User: A tryptophan stands out among the leucines and phenylalanines of this helical site. What is the protein, and what might bind there?

Reply: The target is a TetR family transcriptional regulator from Actinomycetes, and the candidate is a 64-residue minibinder. All structures and effects on binding here are computed predictions, plausible guesses rather than measurements.

User: These are the sequences.

Target: MRADARANRDAILAAARTLYASDSVVPYSAVAAEAGVGIATLYRHFPTPDDLIEGLARDIAAQIRDICARRLEEMGTDPAAGWTGFAGDIAALRLGILFPHLFRGLSTDTLPRSIHDLREETFGAIDTVVDAARSAGLVRHDASTLQIHLGLSLLTRPTPEIVDQLVPGLTDWLIDVFLRGLRP

Starting binder: SEEEFEELFNYDENELLAMIISVLQKADDNGGKMSAEEYDRLIKLLIVYYSKSDGIYIEFMFSD

This is the structural model for those sequences.
């Protein structure tokens, strides 16, 4: 892939992430404008809305796997710092905001097989980090990888706008206490 | 346990969020520590909370 074509693809995905985080329905023209590309360029990269959603899912999965790899390496020298950084990086992805857009109007029956495969690969990477944290004495034995991922994803969901304005830092506090509760 | 889940589904999202905060506040007051029972309740609250706002995500996460 040529460097300018890769840059356009990345810009389109970044624009889509930004717009989907704020709106329930985002037209292709808005994505193209936000990405700074022509509408024809957008259609060339993502011929259908399903292609864009799959691209977003792959991009999110790649970010999670990259976080896992980097933090697992850090845990080799400082397990507590790597574990805390892992949880913070995952929470910062704000999956609770993005997932309604990824699954809009779909059921688990109609999701492409490739999305299910991405879930499996991503959970495998997360499980490796969680196992390292448990071996280091940082995670209680009754906390599964699924529960930890669910807690981090759910705890980073948007709260009502008025609550966010009145209690800044609520999400950070929730994550901090959840992680401390995970200790043996 | 299934009775506990059914009872939790009677609460709205704001009530469930307040219950989650209450569990975490109690843990924070105790140095962050949770008993196995407290941890189990927190996980159930999180599952029910998310189920009311995005049930397909829960189905996806807990599918085979």
């Amino acid at each position: 892939m040529r460097a300018d074509a890769r840059a356009n693809r990345d810009a389109i995905l970044a624009a889509a992430r930004t717009l989907y985080a704020s709106d329930s329905v985002v037209p292709y023209s808005a994505v193209a404008a936000e990405a700074g590309v022509g509408i024809a360029t957008l259609y060339r990269h993502f011929p259908t809305p399903d292609d864009l959603i799959e691209g977003l899912a792959r991009d999110i999965a790649a970010q999670i796997r990259d976080i896992c790899a980097r933090r697992l390496e850090e845990m080799g020298t400082d397990p507590a710092a790597g574990w805390t950084g892992f949880a913070g990086d995952i929470a910062a992805l704000r999956l609770g905001i993005l997932f309604p857009h990824l699954f809009r109007g779909l059921s688990t029956d109609t999701l492409p097989r490739s999305i299910h495969d991405l879930r499996e690969e991503t959970f495998g990477a997360i499980d490796t980090v969680v196992d390292a944290a448990r071996s280091a004495g940082l995670v209680r034995h009754d906390a599964s990888t699924l529960q930890i991922h669910l807690g981090l994803s759910l705890l980073t969901r948007p709260t009502p706008e008025i609550v966010d304005q009145l209690v800044p830092g609520l999400t950070d506090w929730l994550i901090d206490v959840f992680l401390r509760g995970l200790r043996p | 346990s299934e009775e506990e889940f059914e009872e939790l589904f009677n609460y709205d999202e704001n009530e469930l969020l307040a219950m989650i905060i209450s569990v975490l506040q109690k843990a924070d007051d105790n140095g962050g520590k949770m008993s196995a029972e407290e941890y189990d309740r927190l996980i159930k609250l999180l599952i029910v909370y998310y189920s009311k706002s995005d049930g397909i995500y829960i189905e996806f996460m807990f599918s085979d």

Each mutant is compared with the baseline, the best design so far. What does L to E at position 24 of the binder do?

Reply: It is far inferior by the score. In the binder's second helix, L24 rests against the target's W173, L174 and V177. The mutant has no reliable pose, probably because burying a charge in that greasy patch is costly.

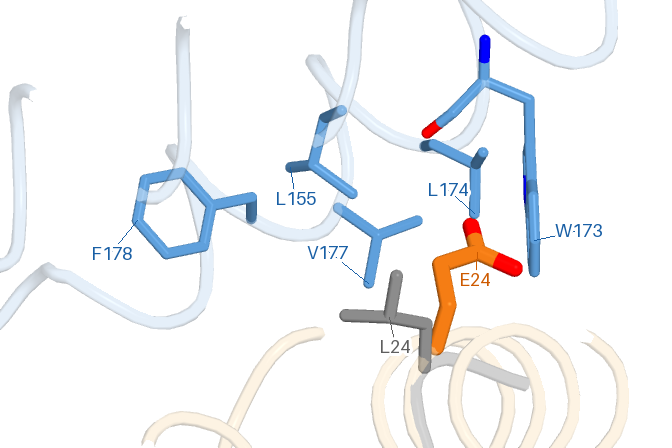
L to E at position 24, overlaid on the baseline pose near W173, L174 and V177, with the old side chain gray, the new orange and the target's residues blue. These views use one predicted model apiece and draw its polar contacts as dashes; only those that persist from model to model count as bonds in the text.

User: And Y to R at position 49?

Reply: This mutant is superior by the score and becomes the baseline. Y49, in the binder's third helix, only grazes the target's R157. Arginine puts a like charge near it, so the contacts don't explain the gain.

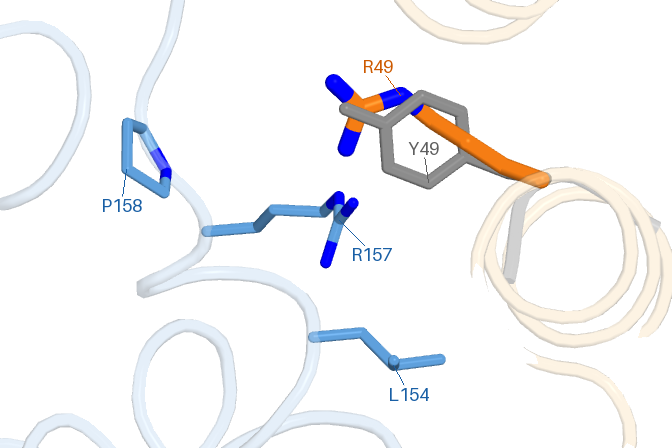
Y to R at position 49, beside the target's R157 and P158.

User: What about L to I at position 24, S to D at 35, L to Y at 46 and Y to A at 57?

Reply: By the score, these are far inferior, and no dependable pose emerges. In the baseline, binder L24 meets the tryptophan patch, the backbone of S35 hydrogen-bonds to target R140, L46 lies against target L154 and L155, and Y57 against target F99 and F103. Disturbed packing is a plausible cause, but no single change can be blamed.

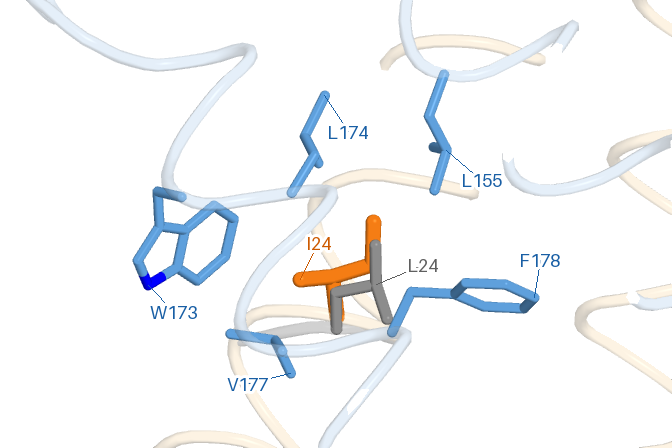
L to I at position 24, overlaid on the baseline pose near the target's W173, L174 and V177.

User: How does I to L at position 43 fare?

Reply: It proves far inferior by the score. Both side chains touch the target's Q147, but binder Y39 loses its hydrogen bond to that glutamine and its packing with target R140 and D142. Moving the side chain's branch point may unsettle this neighbor.

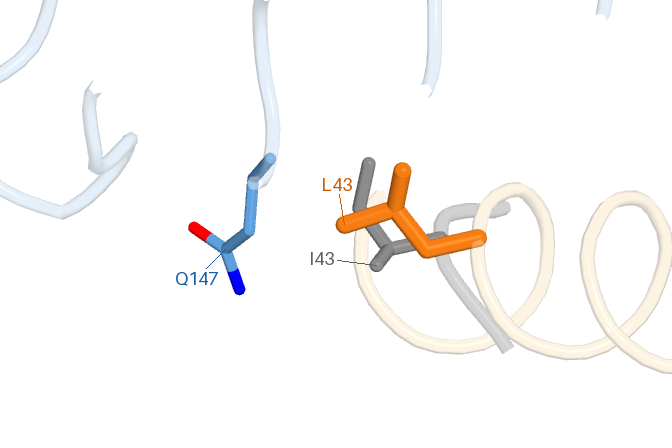
I to L at position 43, with the target's Q147.

User: Suppose we combine L to M at position 17, L to H at 24, R to I at 49 and F to L at 60.

Reply: The mutant is far inferior by the score, with its placement uncertain. Binder L17 normally touches target T159, R49 sits near target R157, and F60 nestles among target F103, L111 and I115. Shrinking F60 or making position 24 more polar could hurt, though the effects can't be separated.

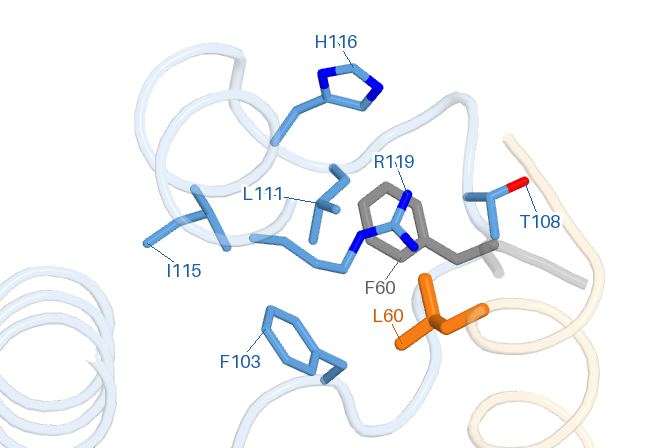
F to L at position 60, near the target's F103, L111, I115 and R119.

User: What happens with I to V at position 56?

Reply: It is about level by the score, so the baseline stays. In the binder's fourth helix, the shorter valine gives up the target's T108 but keeps F103, L106 and S107, which seems to suffice.

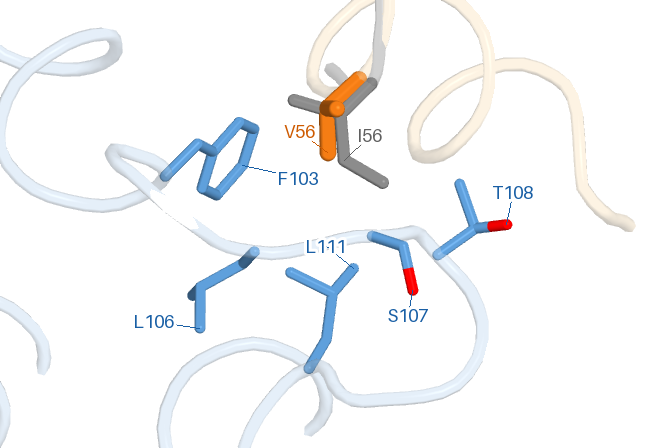
I to V at position 56, beside the target's F103, L106, S107 and T108.

User: And that same I to V at position 56, with Y to F at 39 and Y to F at 57?

Reply: Together they are superior by the score, and all three carry forward. Binder F39 loses the hydrogen bond to target Q147 but gains contact with F178. Binder F57 likewise gives up a bond to target H149 and reaches L154. Since valine alone is neutral, the hydroxyl-free rings may be what suits these largely nonpolar surroundings, though neither is tested alone.

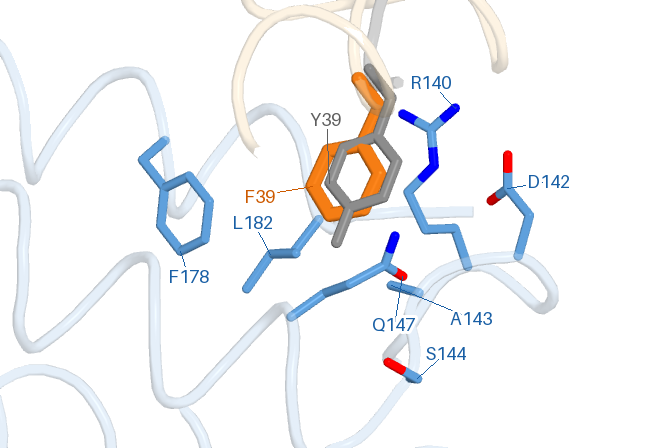
Y to F at position 39, among the target's A143, Q147, F178 and L182.

User: What of D to N at position 64?

Reply: By the score it is roughly equal, and it isn't kept. The binder's terminal residue loses its salt bridge to target R119, suggesting that this pairing contributes little.

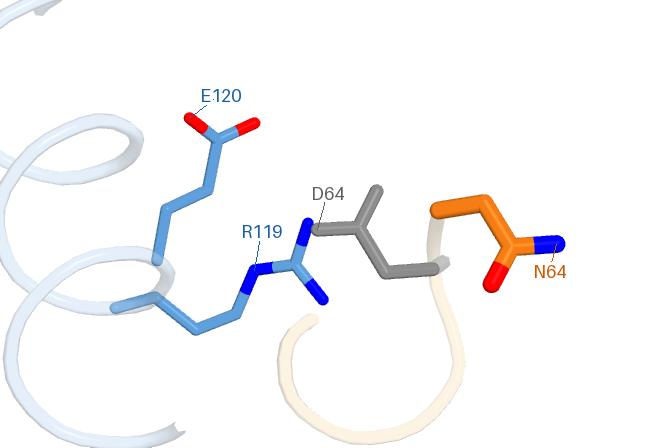
D to N at position 64, near the target's R119 and E120.

User: How about I to V at position 21, S to T at 35, Y to D at 50 and F to L at 62?

Reply: The combination is superior by the score and becomes the baseline. Binder D50 gives up the tyrosine's contacts with target G96 and P100 but forms a salt bridge with R157, as binder D54 now does too. The binder's V21, T35 and L62 only brush the target. Charge pairing is a likely contributor, although the credit belongs to the group.

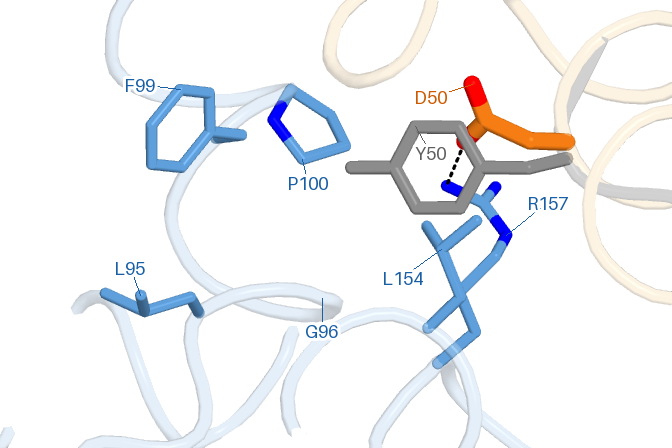
Y to D at position 50, with the target's G96, P100, L154 and R157.

User: Consider V to L at position 21, F to A at 60 and D to K at 64.

Reply: That gives a far inferior design by the score. Binder positions 21 and 64 make only glancing contacts before and after. A60 keeps a backbone hydrogen bond to target R119 but loses the ring's packing with F99, F103 and I115, so the vacated space is the main suspect.

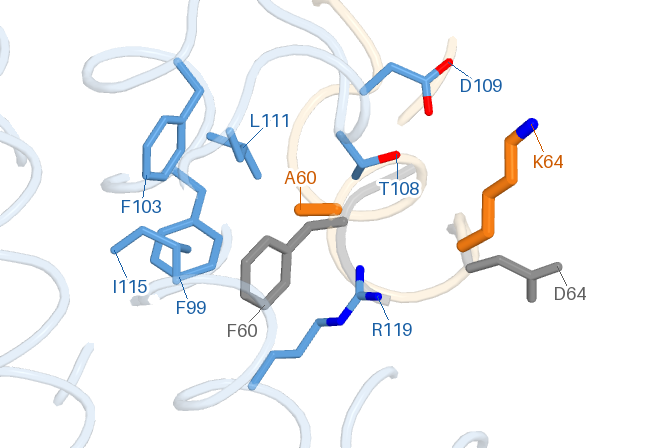
F to A at position 60 and D to K at 64, near the target's F99, F103, I115 and R119.

User: What about L to W at position 24, T to Q at 35, A to N at 36 and E to N at 59?

Reply: By the score, the mutant is far inferior. Binder W24 keeps the leucine's partners and adds target L155, N36 gains hydrogen bonds to target R140 and D142, and Q35 remains peripheral. Binder N59 loses a hydrogen bond to target T108. Tryptophan may be too bulky, but the contacts don't clearly explain the drop.

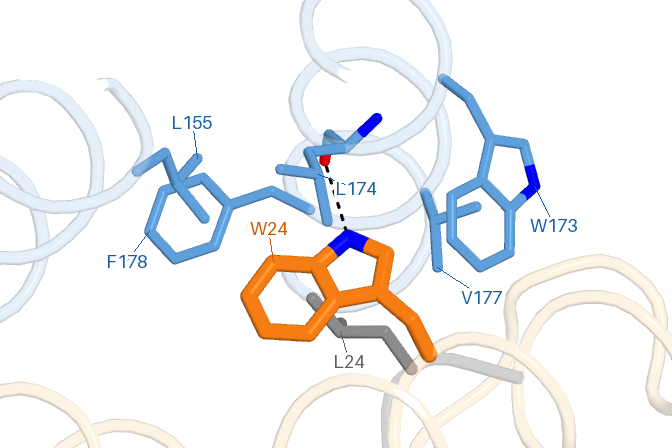
L to W at position 24, against the target's L155, W173, L174 and V177.

User: And E to K at position 3, N to D at 14 and D to N at 64?

Reply: It is essentially a tie by the score, and the baseline stands. Binder position 3 has no lasting target contact, while 14 skims target P160 and 64 skims target R119, before and after. Such outlying positions seem tolerant of altered charge.

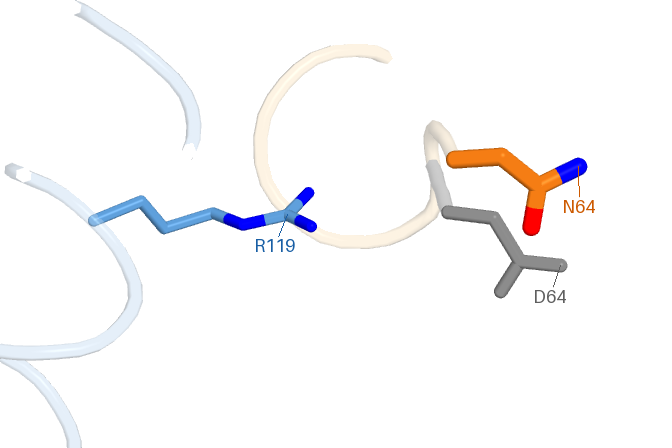
D to N at position 64, beside the target's R119.

User: What comes of D to Y at position 28, I to F at 47, D to N at 50 and V to Y at 56?

Reply: The result is far inferior by the score and lacks a trustworthy pose. Binder D28 and D50 lose the charges that pair with target R180 and R157. Large rings also replace binder I47, against target L150, and V56, against target F99, P100 and F103. Lost attraction, crowding or both could be responsible.

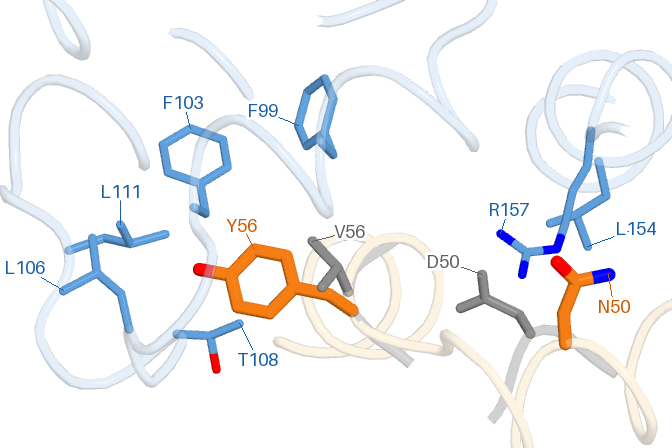
V to Y at position 56 and D to N at 50, near the target's F99, F103 and R157.

User: How do G to E at position 32, I to T at 43 and E to L at 59 compare?

Reply: They come out far inferior by the score. The binder's loop loses the backbone hydrogen bond from G32 to target G181, perhaps because it needs glycine's flexibility. Binder T43 swaps packing for a hydrogen bond with target Q147, and L59 loses hold of target T108. Any of these could contribute.

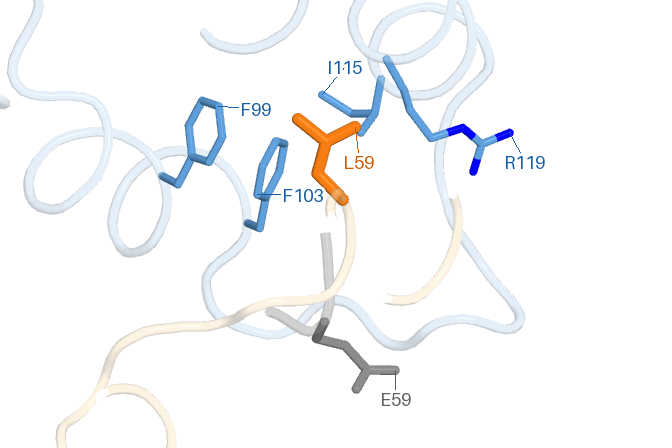
E to L at position 59, with the old binder overlaid on the new pose near the target's F99, F103, I115 and R119.

User: And D to R at position 50?

Reply: By the score it is far inferior. Binder R50 hydrogen-bonds to the backbone of target G96, but the salt bridges from binder positions 50 and 54 to target R157 both vanish. A positive charge apparently suits this spot poorly.

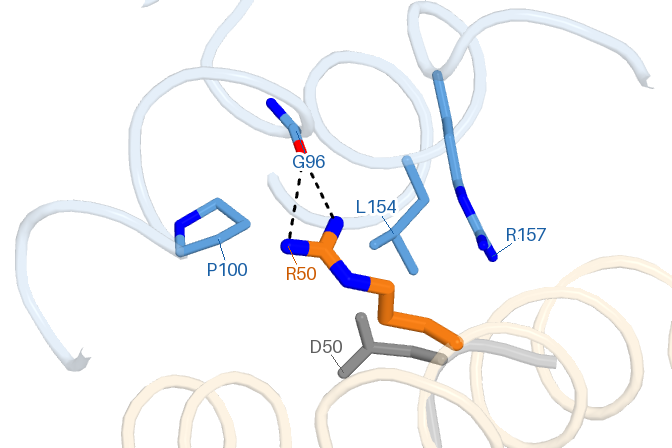
D to R at position 50, with the target's G96, L154 and R157.

User: Which design is best overall?

Reply: The one carrying V21, T35, F39, R49, D50, V56, F57 and L62, which is far superior to the start by the score and has a confidently predicted interface.

Final binder: SEEEFEELFNYDENELLAMIVSVLQKADDNGGKMTAEEFDRLIKLLIVRDSKSDGVFIEFMLSD

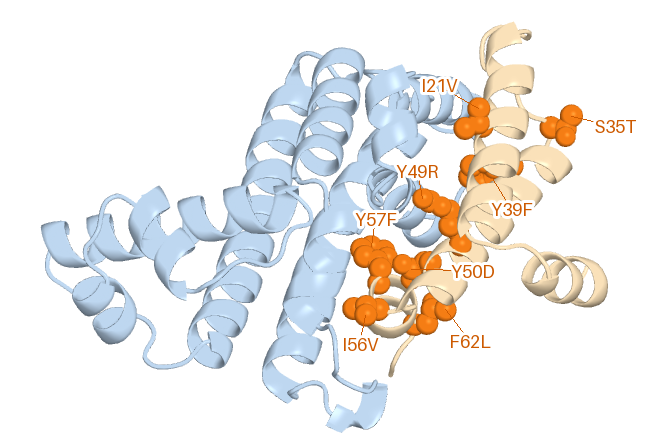
The final complex, with the target pale blue, the binder pale orange and side chains that differ from the start as orange spheres.

User: So what does this target want?

Reply: The predictions favor a nonpolar core: binder L24 against target W173, L174 and V177, I43 against target Q147, and L46 and I47 along the target's leucines. Mutants with several changes also point to phenylalanine at binder positions 39, 57 and 60, with isoleucine or valine at 56.

Around that core, they favor binder D28 near target R180, D50 and D54 near target R157, glycine at 32 and, for unclear reasons, arginine at 49. Binder positions 3, 14 and 64 look flexible in what they accept. The clearest things to avoid are glutamate at 24, leucine at 43 and arginine at 50. Shrinking F60 also looks risky, and extra contacts alone don't ensure better predicted binding.